Nanobody substitutions against an ArsR-type helix-turn-helix protein

The site on this HTH arsR-type domain-containing protein poses a problem of mixed chemistry. Its largely helical surface places leucine and methionine next to arginine, lysine and glutamate, so a binder has to cover greasy side chains while leaving nearby charges either paired or in water. All structures and effects described here come from a model that predicts and rates the interface, and none is measured.

Target sequence: MTRIPKEKIISASEGLRAIAHEVRLSVLCNLLNGPMCVQELMEATGAAQSNLSQHLAKMRLMGVICNEKRGQQVYYRIANPAFSELVHALQNIYCPEMCKIAVKEG

Starting nanobody: QVQLQESGGGLVQAGGSLRLSCAASGTIYYIYVMGWYRQAPGKEREFVATITSGRNTNYADSVKGRFTISRDNAKNTVYLQMNSLKPEDTAVYYCAVLGLESEDDIDYDLYWGQGTQVTVSS

Computed backbone of the complex, before any changes:
């Protein structure tokens, strides 16, 4: 059994740091439903434009989200579906009603 | 205190090339990500390219295939090779760095360079 490569452990740590903030988690939760522009994210998260833009820049630089221009607007989406699964896991831990709706009660 | 020194901007003909560099110095414990944004007059600052400490790269669609980002971890320096330049690439290019000044920090800080002008004439 070989050691896990250090670069992969660092990459995983960087991914966790990318989501470890209430504004960034709120952004990811909203992006689960599809791409959103900055104005839509401001309304959904309640964050001021400058604060949101700083967090979006961090998330974009770390590769957690990506973006595309659609006309004059920039739309953001989750870059890797695995982050969607991670956000769902956090919802299962902290929001059991969402988990109850998504999974049959046993 | 993290300091970013950008260089390599200038005036170039369409179809030409430029290479930007940005060296980070100061009180740095660890740099996770280095990247580039750009801002044209009257427009919002837009993402260009990013490279992680593990050298994973990502590019804006508008520059993919023309720009190449790289970094030298020993020198804490990021480079942006810009080929096949177009007038629409004209902007102030800003170095962006995500890092920790201390081992005890949990959330990293985002540092911006002062910007370097790139002008592409037709």
């Amino acid at each position: 059994m070989t050691r896990i490569p250090k670069e992969k452990i660092i990459s995983a740590s960087e991914g966790l740091r990318a989501i470890a903030h209430e504004v960034r988690l709120s952004v990811l939760c909203n992006l689960l439903n599809g791409p959103m522009c900055v104005q839509e994210l401001m309304e959904a998260t309640g964050a001021a434009q400058s604060n949101l833009s700083q967090h979006l820049a961090k998330m974009r630089l770390m590769g957690v989200i990506c973006n595309e221009k659609r006309g004059q607007q920039v739309y953001y989406r989750i870059a890797n579906p695995a982050f969607s699964e991670l956000v769902h896991a956090l919802q299962n831990i902290y929001c059991p009603e969402m988990c109850k709706i998504a999974v049959k009660e046993g | 205190q993290v300091q970013l020194q950008e260089s390599g901007g200038g005036l170039v003909q369409a179809g030409g090339s430029l290479r930007l560099s940005c060296a980070a110095s100061g009180t740095i414990y660890y740099i996770y990500v280095m990247g580039w944004y750009r801002q044209a007059p009257g427009k919002e600052r837009e993402f260009v390219a990013t490279i992680t400490s593990g050298r994973n790269t990502n590019y804006a669609d508008s520059v993919k295939g023309r720009f190449t980002i790289s970094r030298d971890n020993a020198k804490n320096t990021v480079y942006l090779q810009m080929n096949s330049l177009k007038p629409e690439d004209t902007a102030v290019y800003y170095c962006a760095v995500l890092g920790l000044e201390s081992e005890d920090d949990i959330d990293y800080d985002l540092y911006w360079g002062q910007g370097t002008q790139v002008t592409v004439s037709s």

Numbering runs sequentially along each chain and follows no antibody scheme. Substitutions are always in the binder, and each variant is compared with the parent, the best design up to that point.

I106S + Y108F changes CDR3, where the backbone of I106 hydrogen bonds to target R17 and Y108 lies against target R17 and M62, its own backbone bonded to K58. Predicted affinity holds level, and the starting design remains the parent. F108 keeps those contacts and adds target A18, R24 and the side of K58, while S106 has no lasting partner. The two changes may offset each other, or both may matter little.

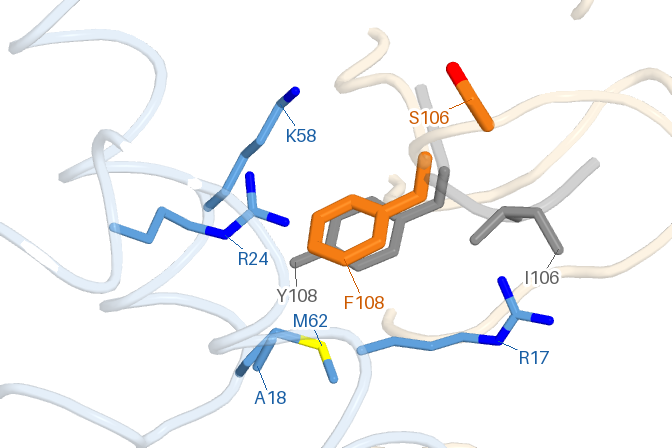
Y108F + I106S with target R17, A18, R24, K58 and M62, showing old side chains in gray, new ones in orange and target residues in blue. Throughout, dashed lines are the polar contacts of just the one model drawn; only those that persist from model to model count as bonds in the text.

Y108R replaces the ring that rests on target R17 and M62 with a positive side chain. Predicted affinity falls sharply. The binder can no longer be placed reliably, plausibly because arginine is repelled by target R17, R24 and K58 and is costly to bury beside M62.

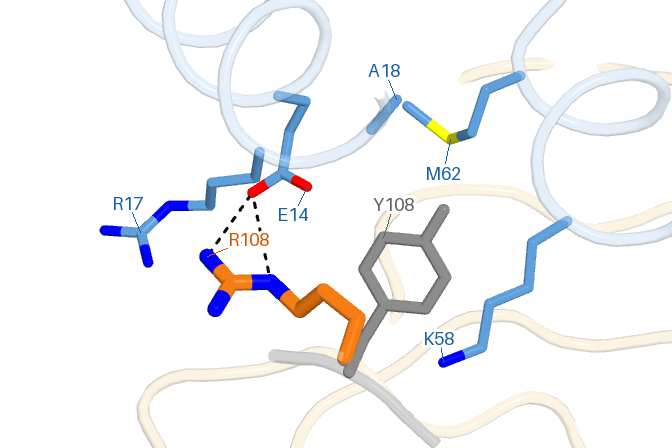
Y108R with target E14, R17, A18, K58 and M62.

A96N + D107Y alters a CDR3 alanine that touches target L61 and the aspartate that forms salt bridges with target R24 and K58. The result is a large predicted loss, with no dependable model of the complex. Tyrosine cannot supply the negative charge, and asparagine puts a larger, polar group against leucine. Either could be responsible.

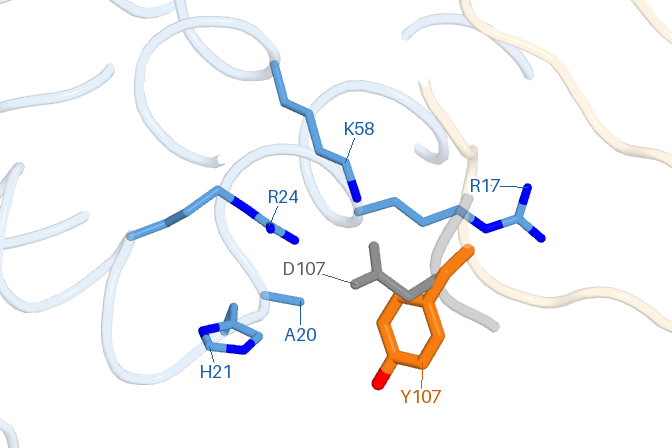
D107Y with target R17, A20, H21, R24 and K58.

L110Y puts an aromatic ring in place of the CDR3 leucine lying along target K58. Predicted affinity drops steeply. The binding geometry becomes uncertain, so one can only infer that the longer, rigid side chain fits poorly against this helix.

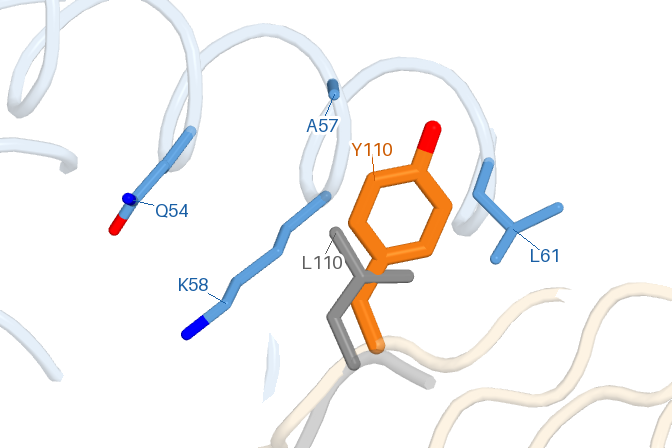
L110Y with target Q54, A57, K58 and L61.

Y32F + Y108M replaces two tyrosines, one in CDR1 against target E14 and one in CDR3 against target R17 and M62. Predicted affinity rises, and this variant becomes the parent. F32 reaches target R17 and M62 as well as E14, while M108 covers R17 and A18 and retains the backbone bond to K58. Less polar side chains may suit the methionine and the hydrocarbon stem of the arginine, though neither substitution can be credited alone.

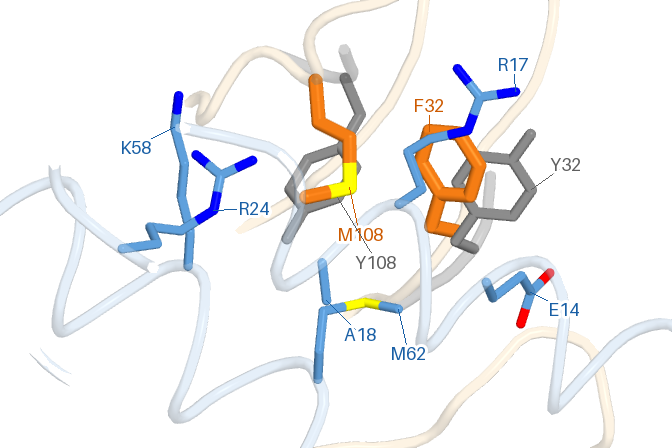
Y108M + Y32F with target E14, R17, A18, R24, K58 and M62.

G35M adds a long side chain at the end of CDR1, where glycine only grazes target L61. A large predicted loss follows, and the complex has no well-defined arrangement. The space left by glycine is probably room that the target leucine needs.

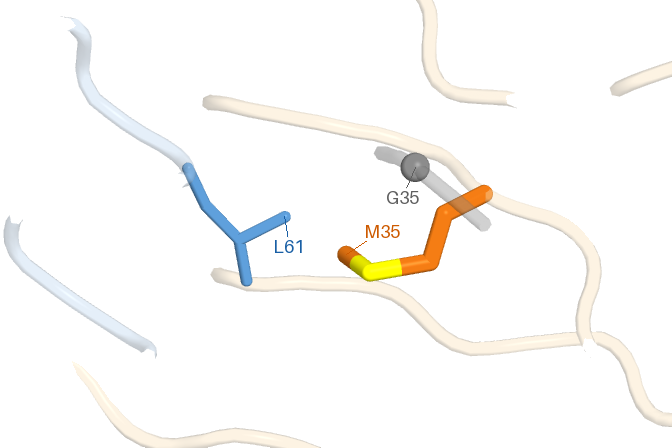
G35M with target L61.

G54E introduces an acid at a CDR2 position that has no consistent target contact. Predicted affinity is about unchanged, so the parent stays. E54 meets target E7, while binder S53 loses its hydrogen bond to target E14. An added contact between two acids would be expected to offer little.

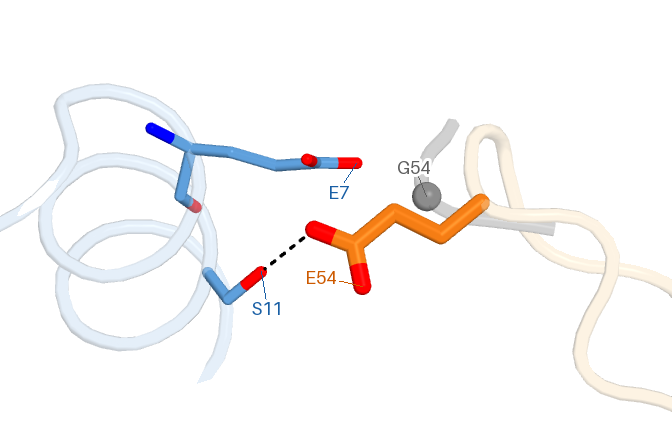
G54E with target E7 and S11.

G35Y + D105H changes the glycine beside target L61 and a CDR3 aspartate that brushes target R17. Predicted affinity falls far below the parent's, and no trustworthy placement emerges. Crowding at position 35 would agree with the methionine result, although H105 may contribute.

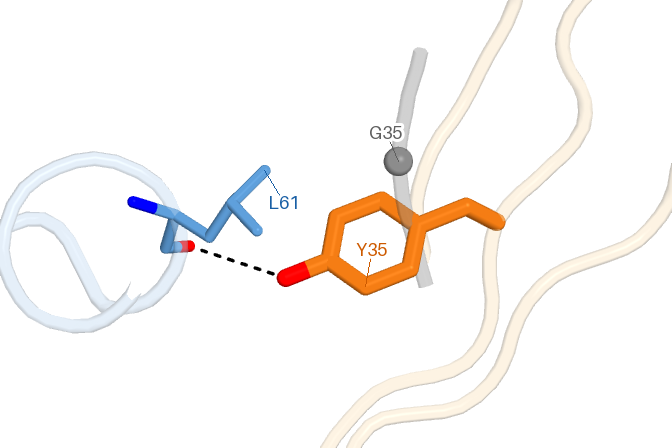
G35Y with target L61.

G35V + L100P puts a short, branched side chain near target L61 and a proline in CDR3, where L100 makes only glancing contact with target R17. This gives a predicted loss. V35 rests on L61, P100 has no stable contact, and the binder shifts. New contacts form with target E14, L61 and M62, but binder Y37 and A96 leave L61 and V33 leaves M62. Valine may push the target leucine from its seat, or proline may reshape the loop.

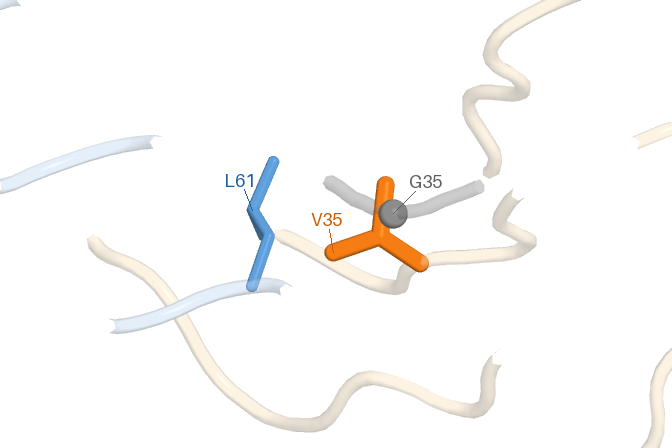
G35V with target L61.

F32Y + I106S restores the hydroxyl on the ring facing target E14, R17 and M62, and shortens the residue whose backbone bonds to R17. Predicted affinity falls. Y32 gains a hydrogen bond to target R17, but S106 disengages, binder T50 loses its bond to the backbone of target L61, and binder L110 moves from K58 to L61. The new bond apparently does not make up for the rest, and the cost cannot be assigned to one substitution.

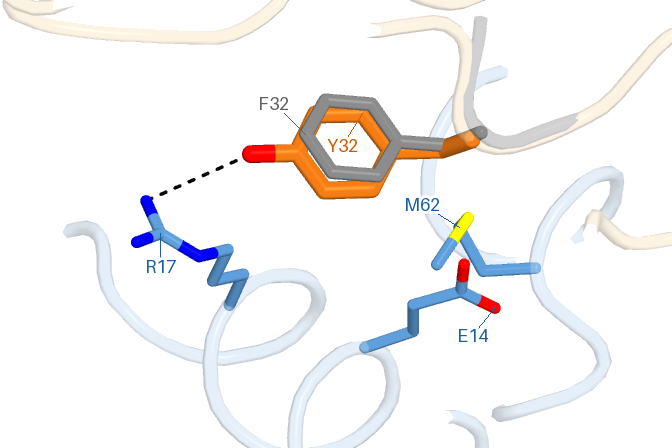
F32Y with target E14, R17 and M62.

D107A removes the carboxylate that pairs with target R24 in the parent. The outcome is a predicted loss. Alanine merely skims target R17, and because this substitution stands alone, it suggests that an acid facing the basic patch is useful.

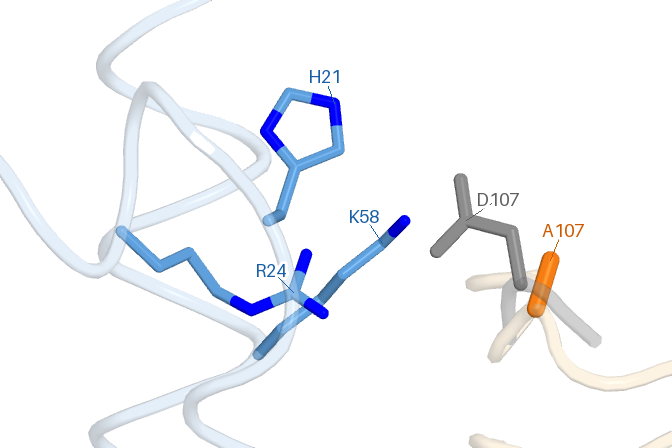
D107A with target H21, R24 and K58.

Y30N exchanges a CDR1 tyrosine, hydrogen bonded to target E14, for a small amide. Predicted affinity scarcely moves, and the parent is kept. N30 makes no persistent contact, which suggests that this hydrogen bond is dispensable.

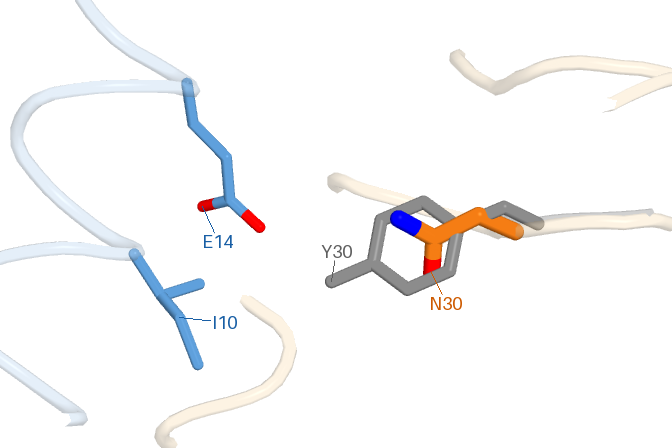
Y30N with target I10 and E14.

A96S + D105S places serines where alanine sits against target L61 and aspartate lightly meets target R17. There is a large predicted loss. S96 hardly reaches L61 and S105 has no regular partner. Binder L110 picks up L61, but the hydrogen bonds from binder T50 to L61 and from I106 to R17 disappear. A polar group beside the leucine may be unfavorable, as with A96N, though neither variant isolates position 96.

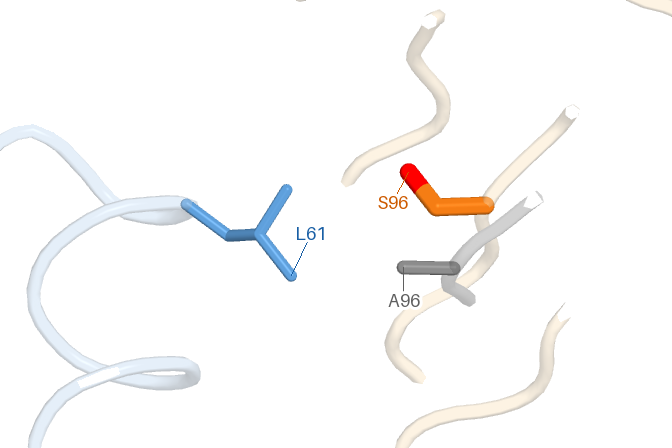
A96S with target L61.

V33I adds one carbon to a CDR1 side chain that contacts target L61 and M62. Predicted affinity falls a long way. I33 still touches both, but binder F32 loses target M62 and T50 loses its bond to the L61 backbone. The extra bulk seems to prop the surfaces apart.

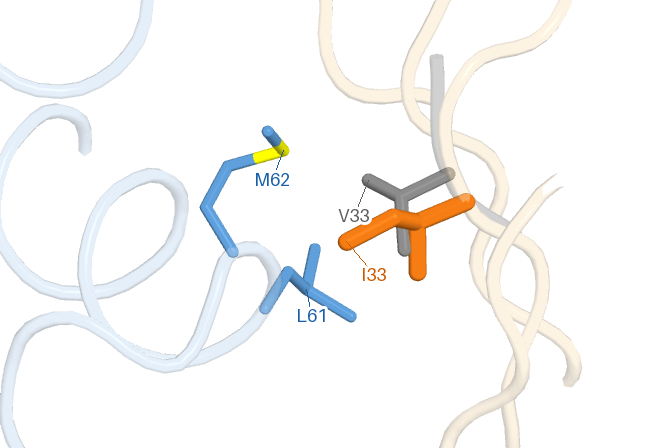
V33I with target L61 and M62.

M108E brings a negative charge to the position covering target R17 and A18. The predicted loss is large, and the binder's position becomes unclear. Since arginine also fares badly here, the position probably calls for nonpolar packing, and even the neighboring positive charges may not repay the cost of taking glutamate out of water.

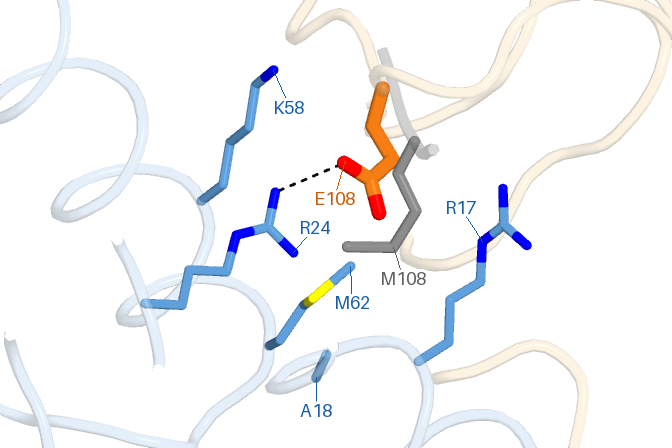
M108E with target R17, A18, R24, K58 and M62.

Y30F takes the hydroxyl off the tyrosine that bonds to target E14. Predicted affinity drops sharply. F30 is left in marginal contact with E14, and binder I106 loses its backbone bond to target R17. Asparagine also gives up the E14 bond, without a penalty, so the contacts do not readily explain this result.

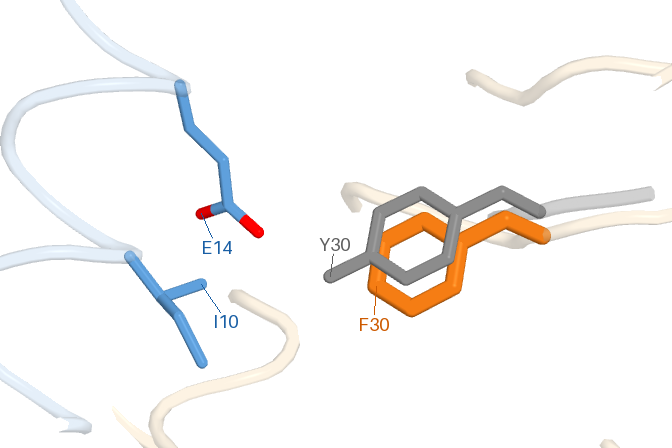
Y30F with target I10 and E14.

V33A trims the valine that meets target L61 and M62 to a methyl group. It brings a large predicted gain and is carried into the new parent. A33 touches only L61, so the improvement comes with less direct contact. Taken with V33I, this suggests a tight spot where a smaller residue lets the surrounding interface settle.

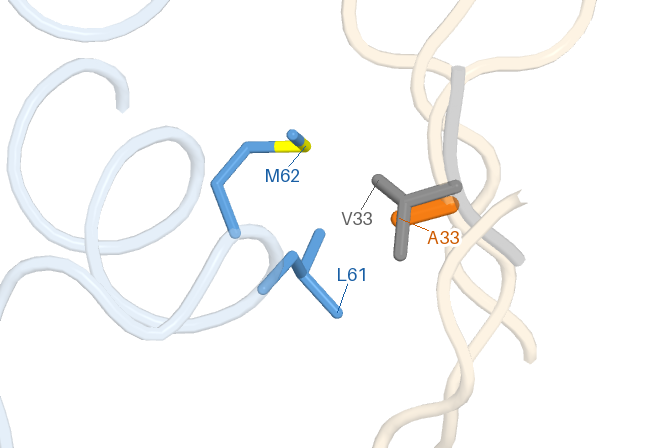
V33A with target L61 and M62.

L98F enlarges the CDR3 leucine that spans target K58, L61 and M62. Predicted affinity falls heavily. F98 keeps K58 and M62 but loses L61, binder D107 loses its salt bridges to target R24 and K58, and M108 leaves target A18. The ring probably displaces the adjoining part of CDR3.

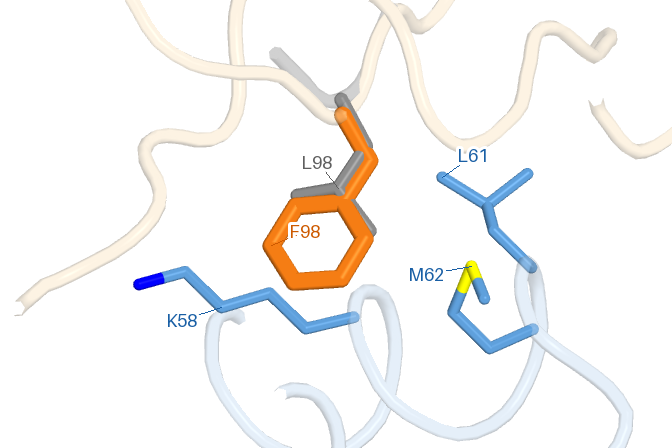
L98F with target K58, L61 and M62.

The best design overall is Y32F + V33A + Y108M, with a confidently modelled interface and a large predicted gain over the start.

Final sequence: QVQLQESGGGLVQAGGSLRLSCAASGTIYYIFAMGWYRQAPGKEREFVATITSGRNTNYADSVKGRFTISRDNAKNTVYLQMNSLKPEDTAVYYCAVLGLESEDDIDMDLYWGQGTQVTVSS

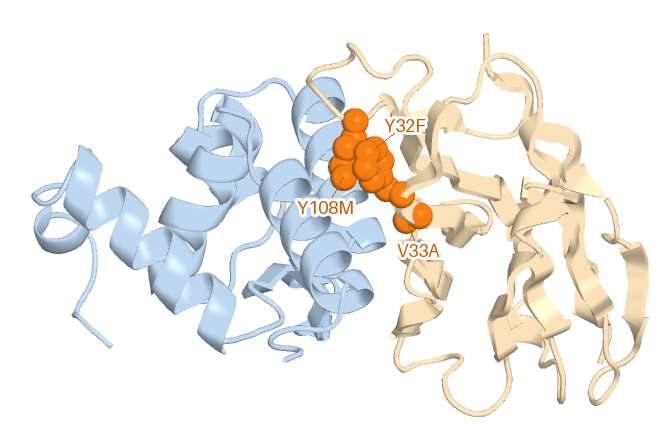
The whole final complex, with the target in pale blue, the binder in pale orange and side chains that differ from the start as orange spheres.

The predictions favor a close, nonpolar fit around target L61 and M62, made from alanine at binder position 33, glycine at 35, leucine at 98 and probably alanine at 96. Binder Y37 and T50 complete the seat for L61, with T50 bonding to its backbone, while F47 and N58 engage target R60, although none of these four is varied. Over target R17 and M62, the favored pair is F32 with M108. The basic patch of target R24 and K58 is best served by aspartate at binder position 107, with leucine at 110 alongside K58. Binder Y30 and S53 offer hydrogen bonds to target E14, and position 30 tolerates asparagine but not phenylalanine.

The predictions argue against added bulk at binder positions 33, 35, 98 and 110, a charge of either sign at 108, removal of the acid at 107 and, less certainly, polar groups at 96. Around target L61, they favor leaving the leucine enough room over adding side chains to touch it.